# Editing a nanobody against a Rhodococcus DUF3263 domain-containing protein

Target, a DUF3263 domain-containing protein from Rhodococcus (possibly a single domain of it): MTKDELAMLDFAVKWAPFGGGDEHILPEFGVFPAVFYRRLQRLLTRHPSVNDSVRRRLDELCTVKLTPARPDRRRSHSRVPTMH

Starting nanobody, numbered sequentially along the chain: QVQLVESGGGLVQPGGRLRLSCAASGFVSSISFEQWYRQSPGTERELVAAIFSDGSRTDYGDSVKGRFTISRDNAKTTVYLEMNSLKPEDTATYYCSAVGVRGEYWGRGTQVTVSS

The two are predicted to dock like this:
């Protein structure tokens, strides 16, 4: 796992309970959120050693972020899932 | 490996106050954030509060905003939950959790009972 890959994982893990930290992605990584989350999905596939619970959290986050937006009254990405 | 030990739970009257502590030991440098969850019998776990491991950001569940405060002592790797204006609906087992790239760790929980 490269230094850059580890930085993406740490960022995604710590921001997941806060809805993903999308406004910080461009300043931190130089890419738009959609590119970041597609790269994160690929990173998770390349590294089977990532803990299963952490993987589930990040897979769920990527799914939410890469799915077409839902109405504002139901902010699907604004809350961490109640488990794990 | 990270071990988490909660303390500070107990029985308190409505309107009362408690402070929970979660002491972390082991390989704590890999932790990205800590959190408190709670669960009452017959319900799903509910996120209570979360904090970055550097203490720079916090977030709260809607039902506890303005009443609970999460904080941490960076030097001692301890996370706190200050609970004020306690209500009977706050009765639950409170779990401390620490999450990082290497894993997600949970304490055994501490019981908080709010009863008149």
């Amino acid at each position: 796992m490269t230094k850059d890959e580890l930085a993406m994982l740490d960022f995604a893990v710590k921001w997941a309970p806060f809805g993903g930290g999308d406004e910080h992605i461009l300043p931190e990584f130089g890419v738009f959120p959609a590119v970041f989350y597609r790269r994160l999905q690929r990173l998770l596939t390349r590294h089977p050693s990532v803990n299963d619970s952490v993987r589930r959290r990040l897979d769920e986050l990527c799914t939410v972020k890469l799915t077409p937006a839902r109405p504002d009254r139901r902010r699907s990405h604004s809350r961490v899932p109640t488990m794990h | 490996q990270v071990q988490l030990v909660e303390s500070g739970g107990g029985l308190v009257q409505p309107g009362g106050r408690l402070r929970l502590s979660c002491a972390a030991s082991g390989f704590v440098s890999s932790i990205s954030f800590e959190q408190w969850y709670r669960q009452s019998p017959g319900t799903e776990r509910e996120l209570v509060a979360a904090i970055f491991s550097d203490g720079s950001r916090t977030d709260y569940g809607d039902s506890v905003k303005g009443r609970f405060t999460i904080s941490r002592d960076n030097a001692k790797t301890t996370v706190y939950l200050e609970m004020n204006s306690l209500k009977p609906e706050d009765t639950a087992t409170y779990y401390c959790s620490a999450v990082g790239v290497r894993g997600e760790y949970w304490g055994r929980g501490t019981q908080v009972t709010v009863s008149s």

All structures and binding outcomes here are computational predictions, and none has been measured.

## Trial 1: F52->Y

F52->Y, in the binder's CDR2, gives a large predicted loss. In the parent, F52 rests against target K14, W15 and F18, but the variant cannot be placed reliably on the target. Tyrosine adds only a hydroxyl, which may be poorly tolerated among these largely nonpolar contacts.

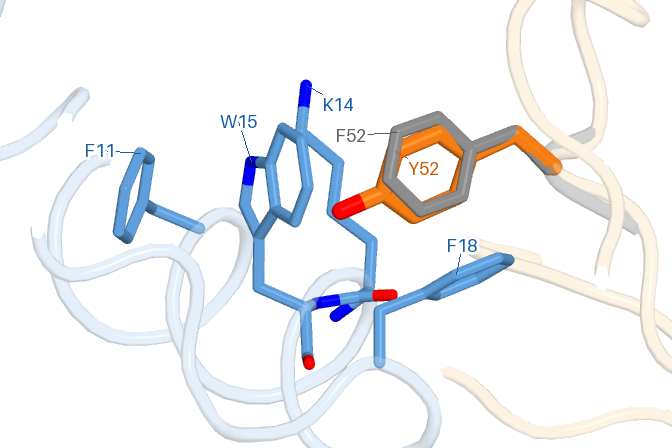
F52->Y overlaid on the parent's pose near target K14, W15 and F18, with the old side chain gray, the new one orange and target residues blue. The close-ups each come from a single predicted structure, whose polar contacts are dashed; only those that persist from model to model count as bonds in the text.

## Trial 2: F33->W

F33->W, in CDR1, is predicted to impair binding severely. Binder F33 lies on target V13 and P17, a small hydrophobic surface. With tryptophan, the binding mode becomes uncertain, perhaps because the double ring needs more room than the site offers.

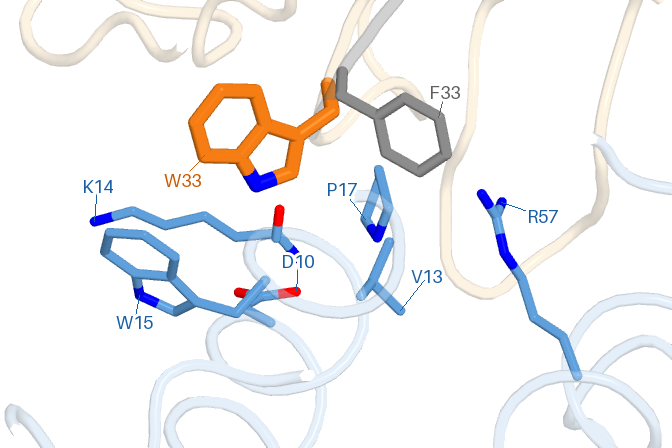
F33->W with target V13, K14, P17 and R57.

## Trial 3: S32->Y

S32->Y, also in CDR1, comes out far behind in the prediction. Binder S32 hydrogen-bonds to target D10 and fits against V13 and K14. No dependable pose emerges with tyrosine, whose ring probably cannot occupy a space suited to serine.

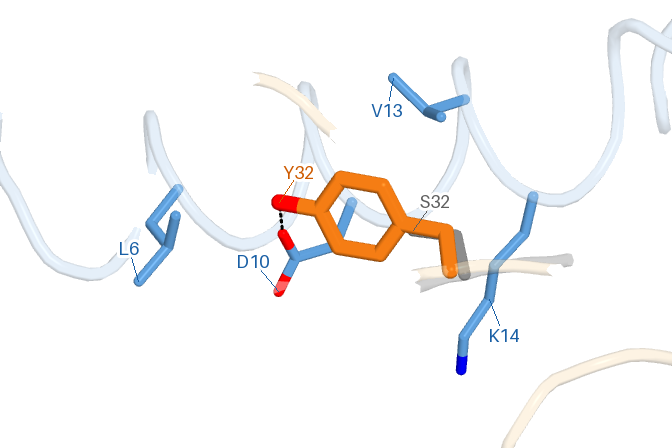
S32->Y with target D10, V13 and K14.

## Trial 4: S32->D

For S32->D, the predicted effect is strongly negative. Aspartate might seem a good partner for target K14, but it replaces serine's hydrogen-bond donor with a negative charge beside target D10. Repulsion is a plausible cause, though the pose is too uncertain to show it.

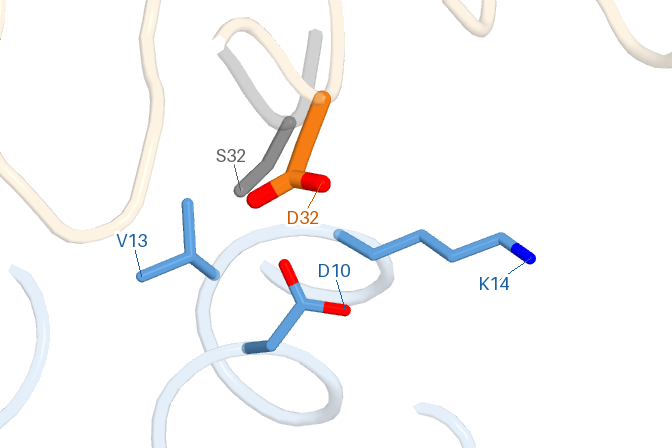
S32->D with target D10, V13 and K14.

## Trial 5: E104->S

E104->S, in CDR3, is predicted to be highly deleterious. Binder E104 forms a salt bridge with target R57 and a hydrogen bond with target S53. Serine is short and uncharged, so it cannot keep the salt bridge, and the variant finds no convincing placement.

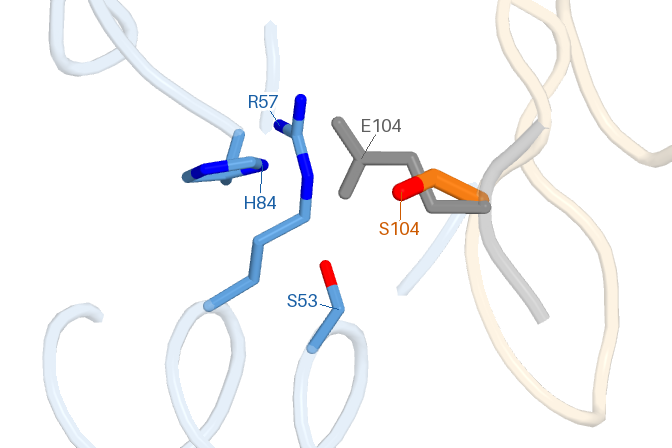
E104->S overlaid on the parent's pose near target S53 and R57.

## Trial 6: E104->D

E104->D produces a predicted loss. Aspartate keeps the charge but is one methylene shorter, and again the pose is unreliable. The penalty is smaller than with serine, suggesting that charge helps but glutamate's reach toward target S53 and R57 also matters.

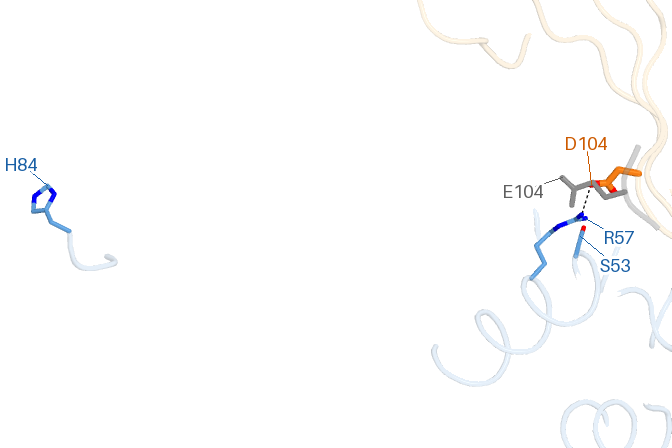
E104->D with target S53 and R57.

## Trial 7: V101->P

V101->P, in CDR3, is predicted to impair binding. Binder V101 sits against L9 and D10 on a target helix. Proline is also small and nonpolar, but it restricts the backbone and may reshape the loop. The model offers no trustworthy pose to check this against.

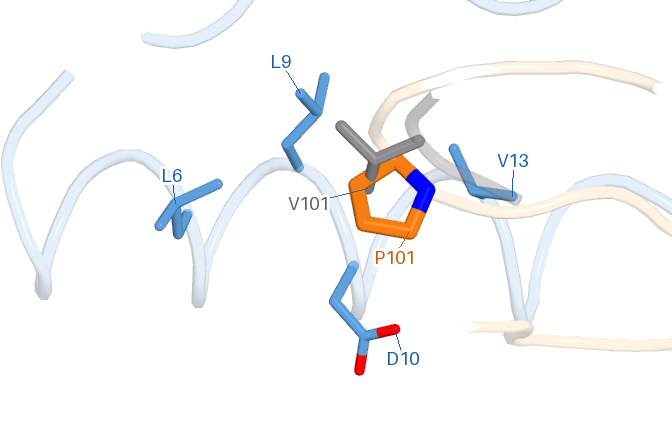
V101->P with target L9, D10 and V13.

## Trial 8: F52->I and R57->K

Together, the CDR2 edits F52->I and R57->K yield a predicted gain. Binder I52 keeps the contacts with target K14, W15 and F18. Binder K57 still lies along W15 and F18, but lacks the arginine's hydrogen bond to target H24. Binder A50 now meets F18 too.

Slimmer side chains may let CDR2 settle closer to the target's aromatic rings, although neither edit can be credited alone. Both are carried into the new parent.

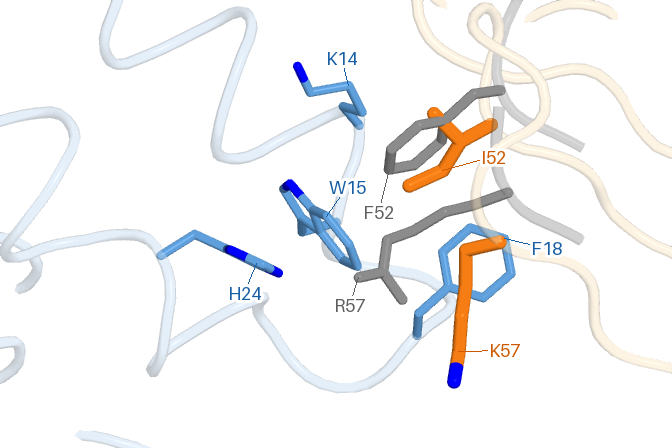
F52->I and R57->K with target K14, W15, F18 and H24.

## Trial 9: S32->D and F33->Y

The pair S32->D and F33->Y comes out behind the new parent in the prediction. Binder D32 still touches target V13 and K14, but the hydrogen bond to D10 gives way to a close approach of like charges. Binder Y33 stays on target V13 and P17 and adds a hydrogen bond to target R57. Given trial 4, aspartate is the likelier culprit, but tyrosine's own effect is unknown.

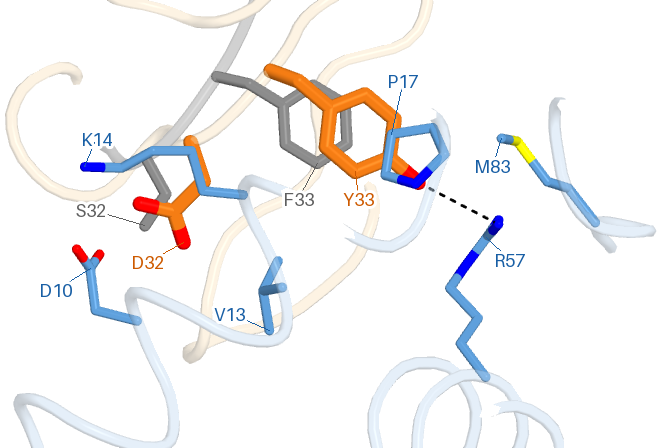
S32->D and F33->Y with target D10, V13, K14, P17 and R57.

## Trial 10: I51->N

I51->N, in CDR2, is predicted to be neutral. Either side chain only grazes target F18, which may be why a polar replacement costs so little. A salt bridge appears between binder D54 and target K14 without any net predicted benefit, and the parent keeps I51.

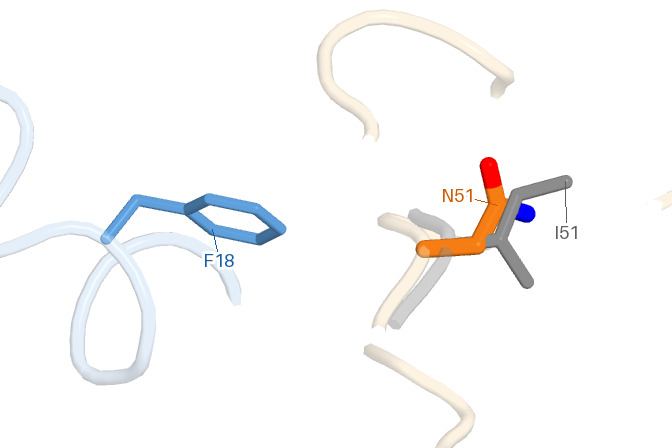
I51->N near target F18, with the parent overlaid on the variant's pose.

## Trial 11: F33->E and G100->D

Combining F33->E with the CDR3 edit G100->D causes a large predicted loss. Binder F33 covers target V13 and P17, while G100 just brushes target V13 and V54. Both edits bring charge toward nonpolar surface, and replacing glycine may also strain the loop. With no reliable pose, their effects cannot be separated.

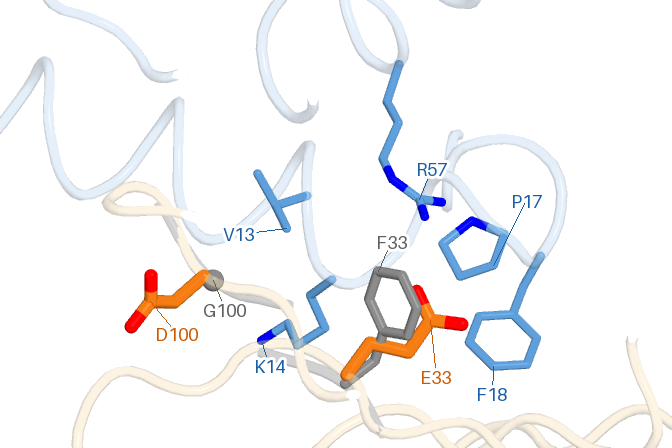
F33->E and G100->D overlaid on the parent's pose near target V13, P17 and R57.

## Trial 12: S32->Y and V99->Y

The predicted effect of S32->Y with the CDR3 edit V99->Y is strongly negative. Small residues give way to large rings, one beside target D10, V13 and K14, the other where binder V99 leans on target R57. The binding mode is unresolved. Since S32->Y alone was very damaging in the trial 3 prediction, this says little about position 99.

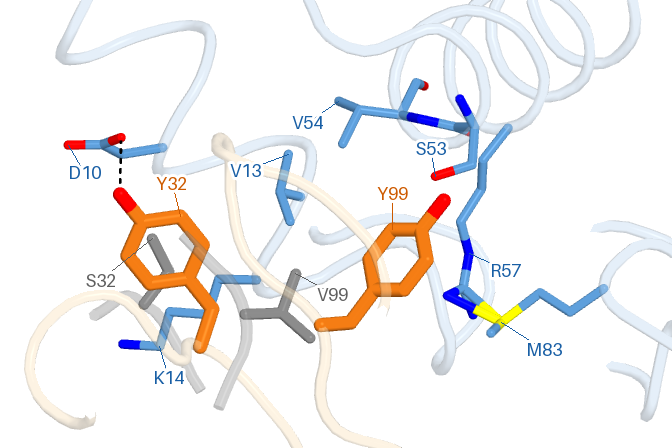
S32->Y and V99->Y with target D10, V13, K14 and R57.

## Trial 13: I52->M

I52->M is predicted to improve binding greatly. Binder M52 touches the same target residues as isoleucine: K14, W15 and F18. Elsewhere, binder V101 gains contact with target V13, and binder S32 loses its hydrogen bond to target D10.

These small shifts do not explain so large a gain. Methionine is flexible and unbranched, and sulfur interacts well with aromatic rings, so it may simply fit the same partners better. M52 joins K57 in the parent.

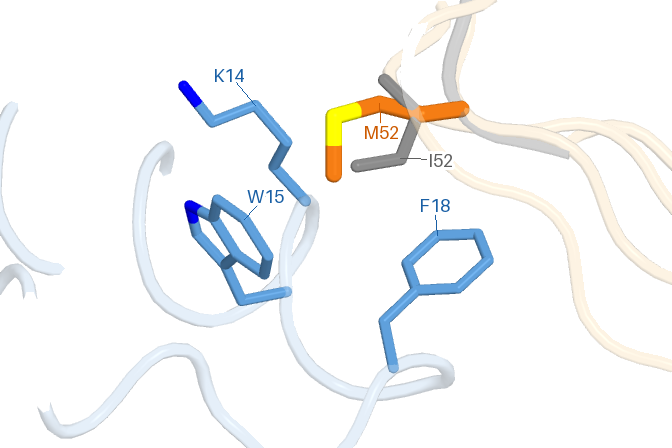
I52->M near target K14, W15 and F18, with the previous parent overlaid on the variant's pose.

## Trial 14: F33->M and G100->T

F33->M with G100->T falls far behind in the prediction. Binder M33 keeps target P17 but trades V13 for K14, while T100, like glycine, hardly reaches target V13 and V54. Binder V99 replaces V101 against V13. Hydrogen bonds form from binder S32 to target D10 and from binder Q35 to target R57, yet do not compensate. Either edit could be responsible.

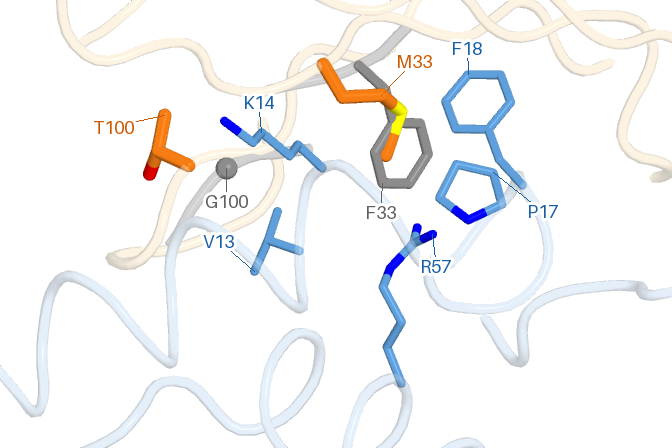
F33->M and G100->T with target V13, K14, P17 and R57.

## Trial 15: F33->V

F33->V leaves predicted binding about unchanged. Binder V33 retains target V13 and P17 and also touches K14, so an aromatic ring appears unnecessary. Binder S32 regains its hydrogen bond to target D10, while S32 and V101 leave target V13 and binder V99 moves onto it. The parent keeps F33.

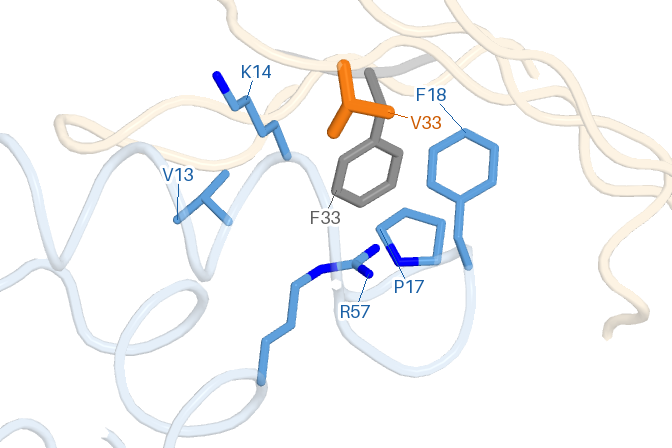
F33->V with target V13, K14 and P17.

## Trial 16: I51->L

For I51->L, the predicted effect is negligible. Leucine makes the same marginal contact with target F18 as isoleucine. Together with trial 10, this suggests that binder position 51 contributes little directly, and the edit is not kept.

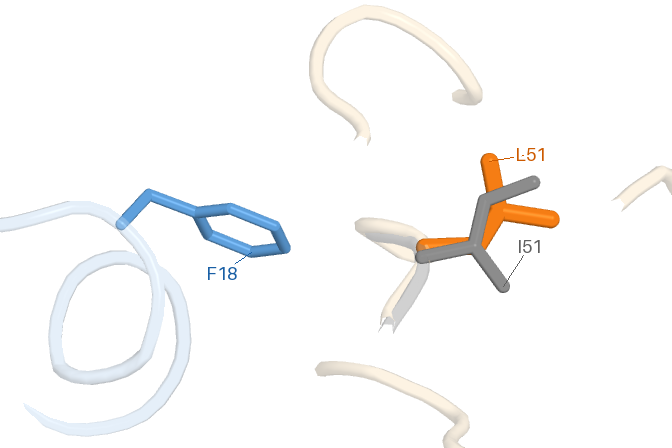
I51->L with target F18.

## Trial 17: F33->I

F33->I is predicted to be strongly deleterious. Binder I33 touches target K14, P17 and F18, but no longer V13. As with valine, binder S32 bonds to target D10 and binder V99 replaces V101 on V13, so those shifts are unlikely to be the cause. A better clue is that V33 holds V13 whereas I33 and M33 lose it, though why one extra carbon matters so much is unclear.

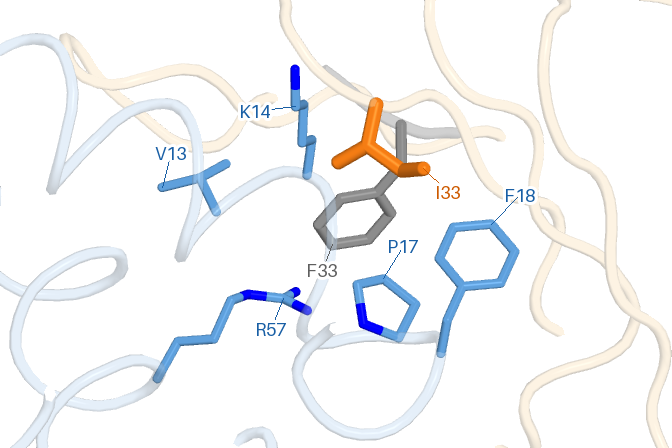
F33->I with target V13, K14, P17 and F18.

## The resulting design

The best design comes from trial 13 and differs from the start by F52->M and R57->K. It comes out far ahead of the start in the prediction, with a confidently modelled interface.

Final sequence: QVQLVESGGGLVQPGGRLRLSCAASGFVSSISFEQWYRQSPGTERELVAAIMSDGSKTDYGDSVKGRFTISRDNAKTTVYLEMNSLKPEDTATYYCSAVGVRGEYWGRGTQVTVSS

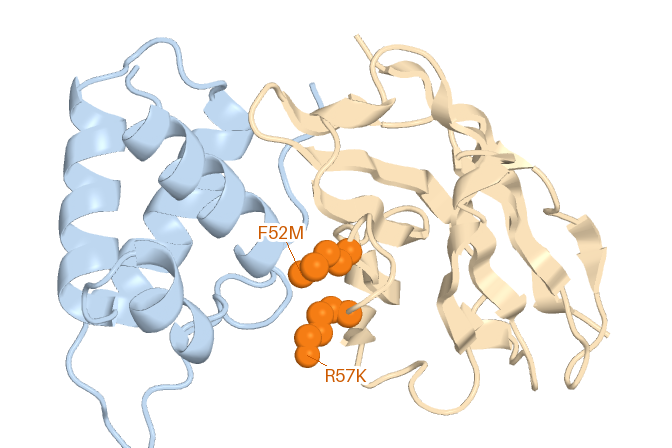
The final complex, with the target pale blue, the binder pale orange and the side chains that differ from the start as orange spheres.

## What this target wants from a binder

Against target K14, W15 and F18, the predictions favor a flexible, nonpolar side chain at binder position 52, with methionine the best of those tried and tyrosine one to avoid. Binder A50, K57 and D59 also line F18, although lysine's separate contribution is untested. Position 51 tolerates both asparagine and leucine.

In CDR1, they favor a small, uncharged residue at position 32, such as serine, whose hydrogen bond to target D10 appears dispensable. Tyrosine and aspartate are disfavored there. Position 33 seems to need a hydrophobic side chain that spans target V13 and P17 without crowding them. Phenylalanine and valine serve, while tryptophan and isoleucine bring large predicted losses.

In CDR3, they favor glutamate at position 104, with the charge and length to engage target R57 and S53. Valine is preferred to proline at 101, against target L9, D10 and V13. Binder V99, on target R57, and G100 were changed only in pairs, so keeping them is just the cautious choice.

Overall, the predictions favor close nonpolar fit and a well-placed salt bridge, while extra polar contacts offer no assurance of a gain.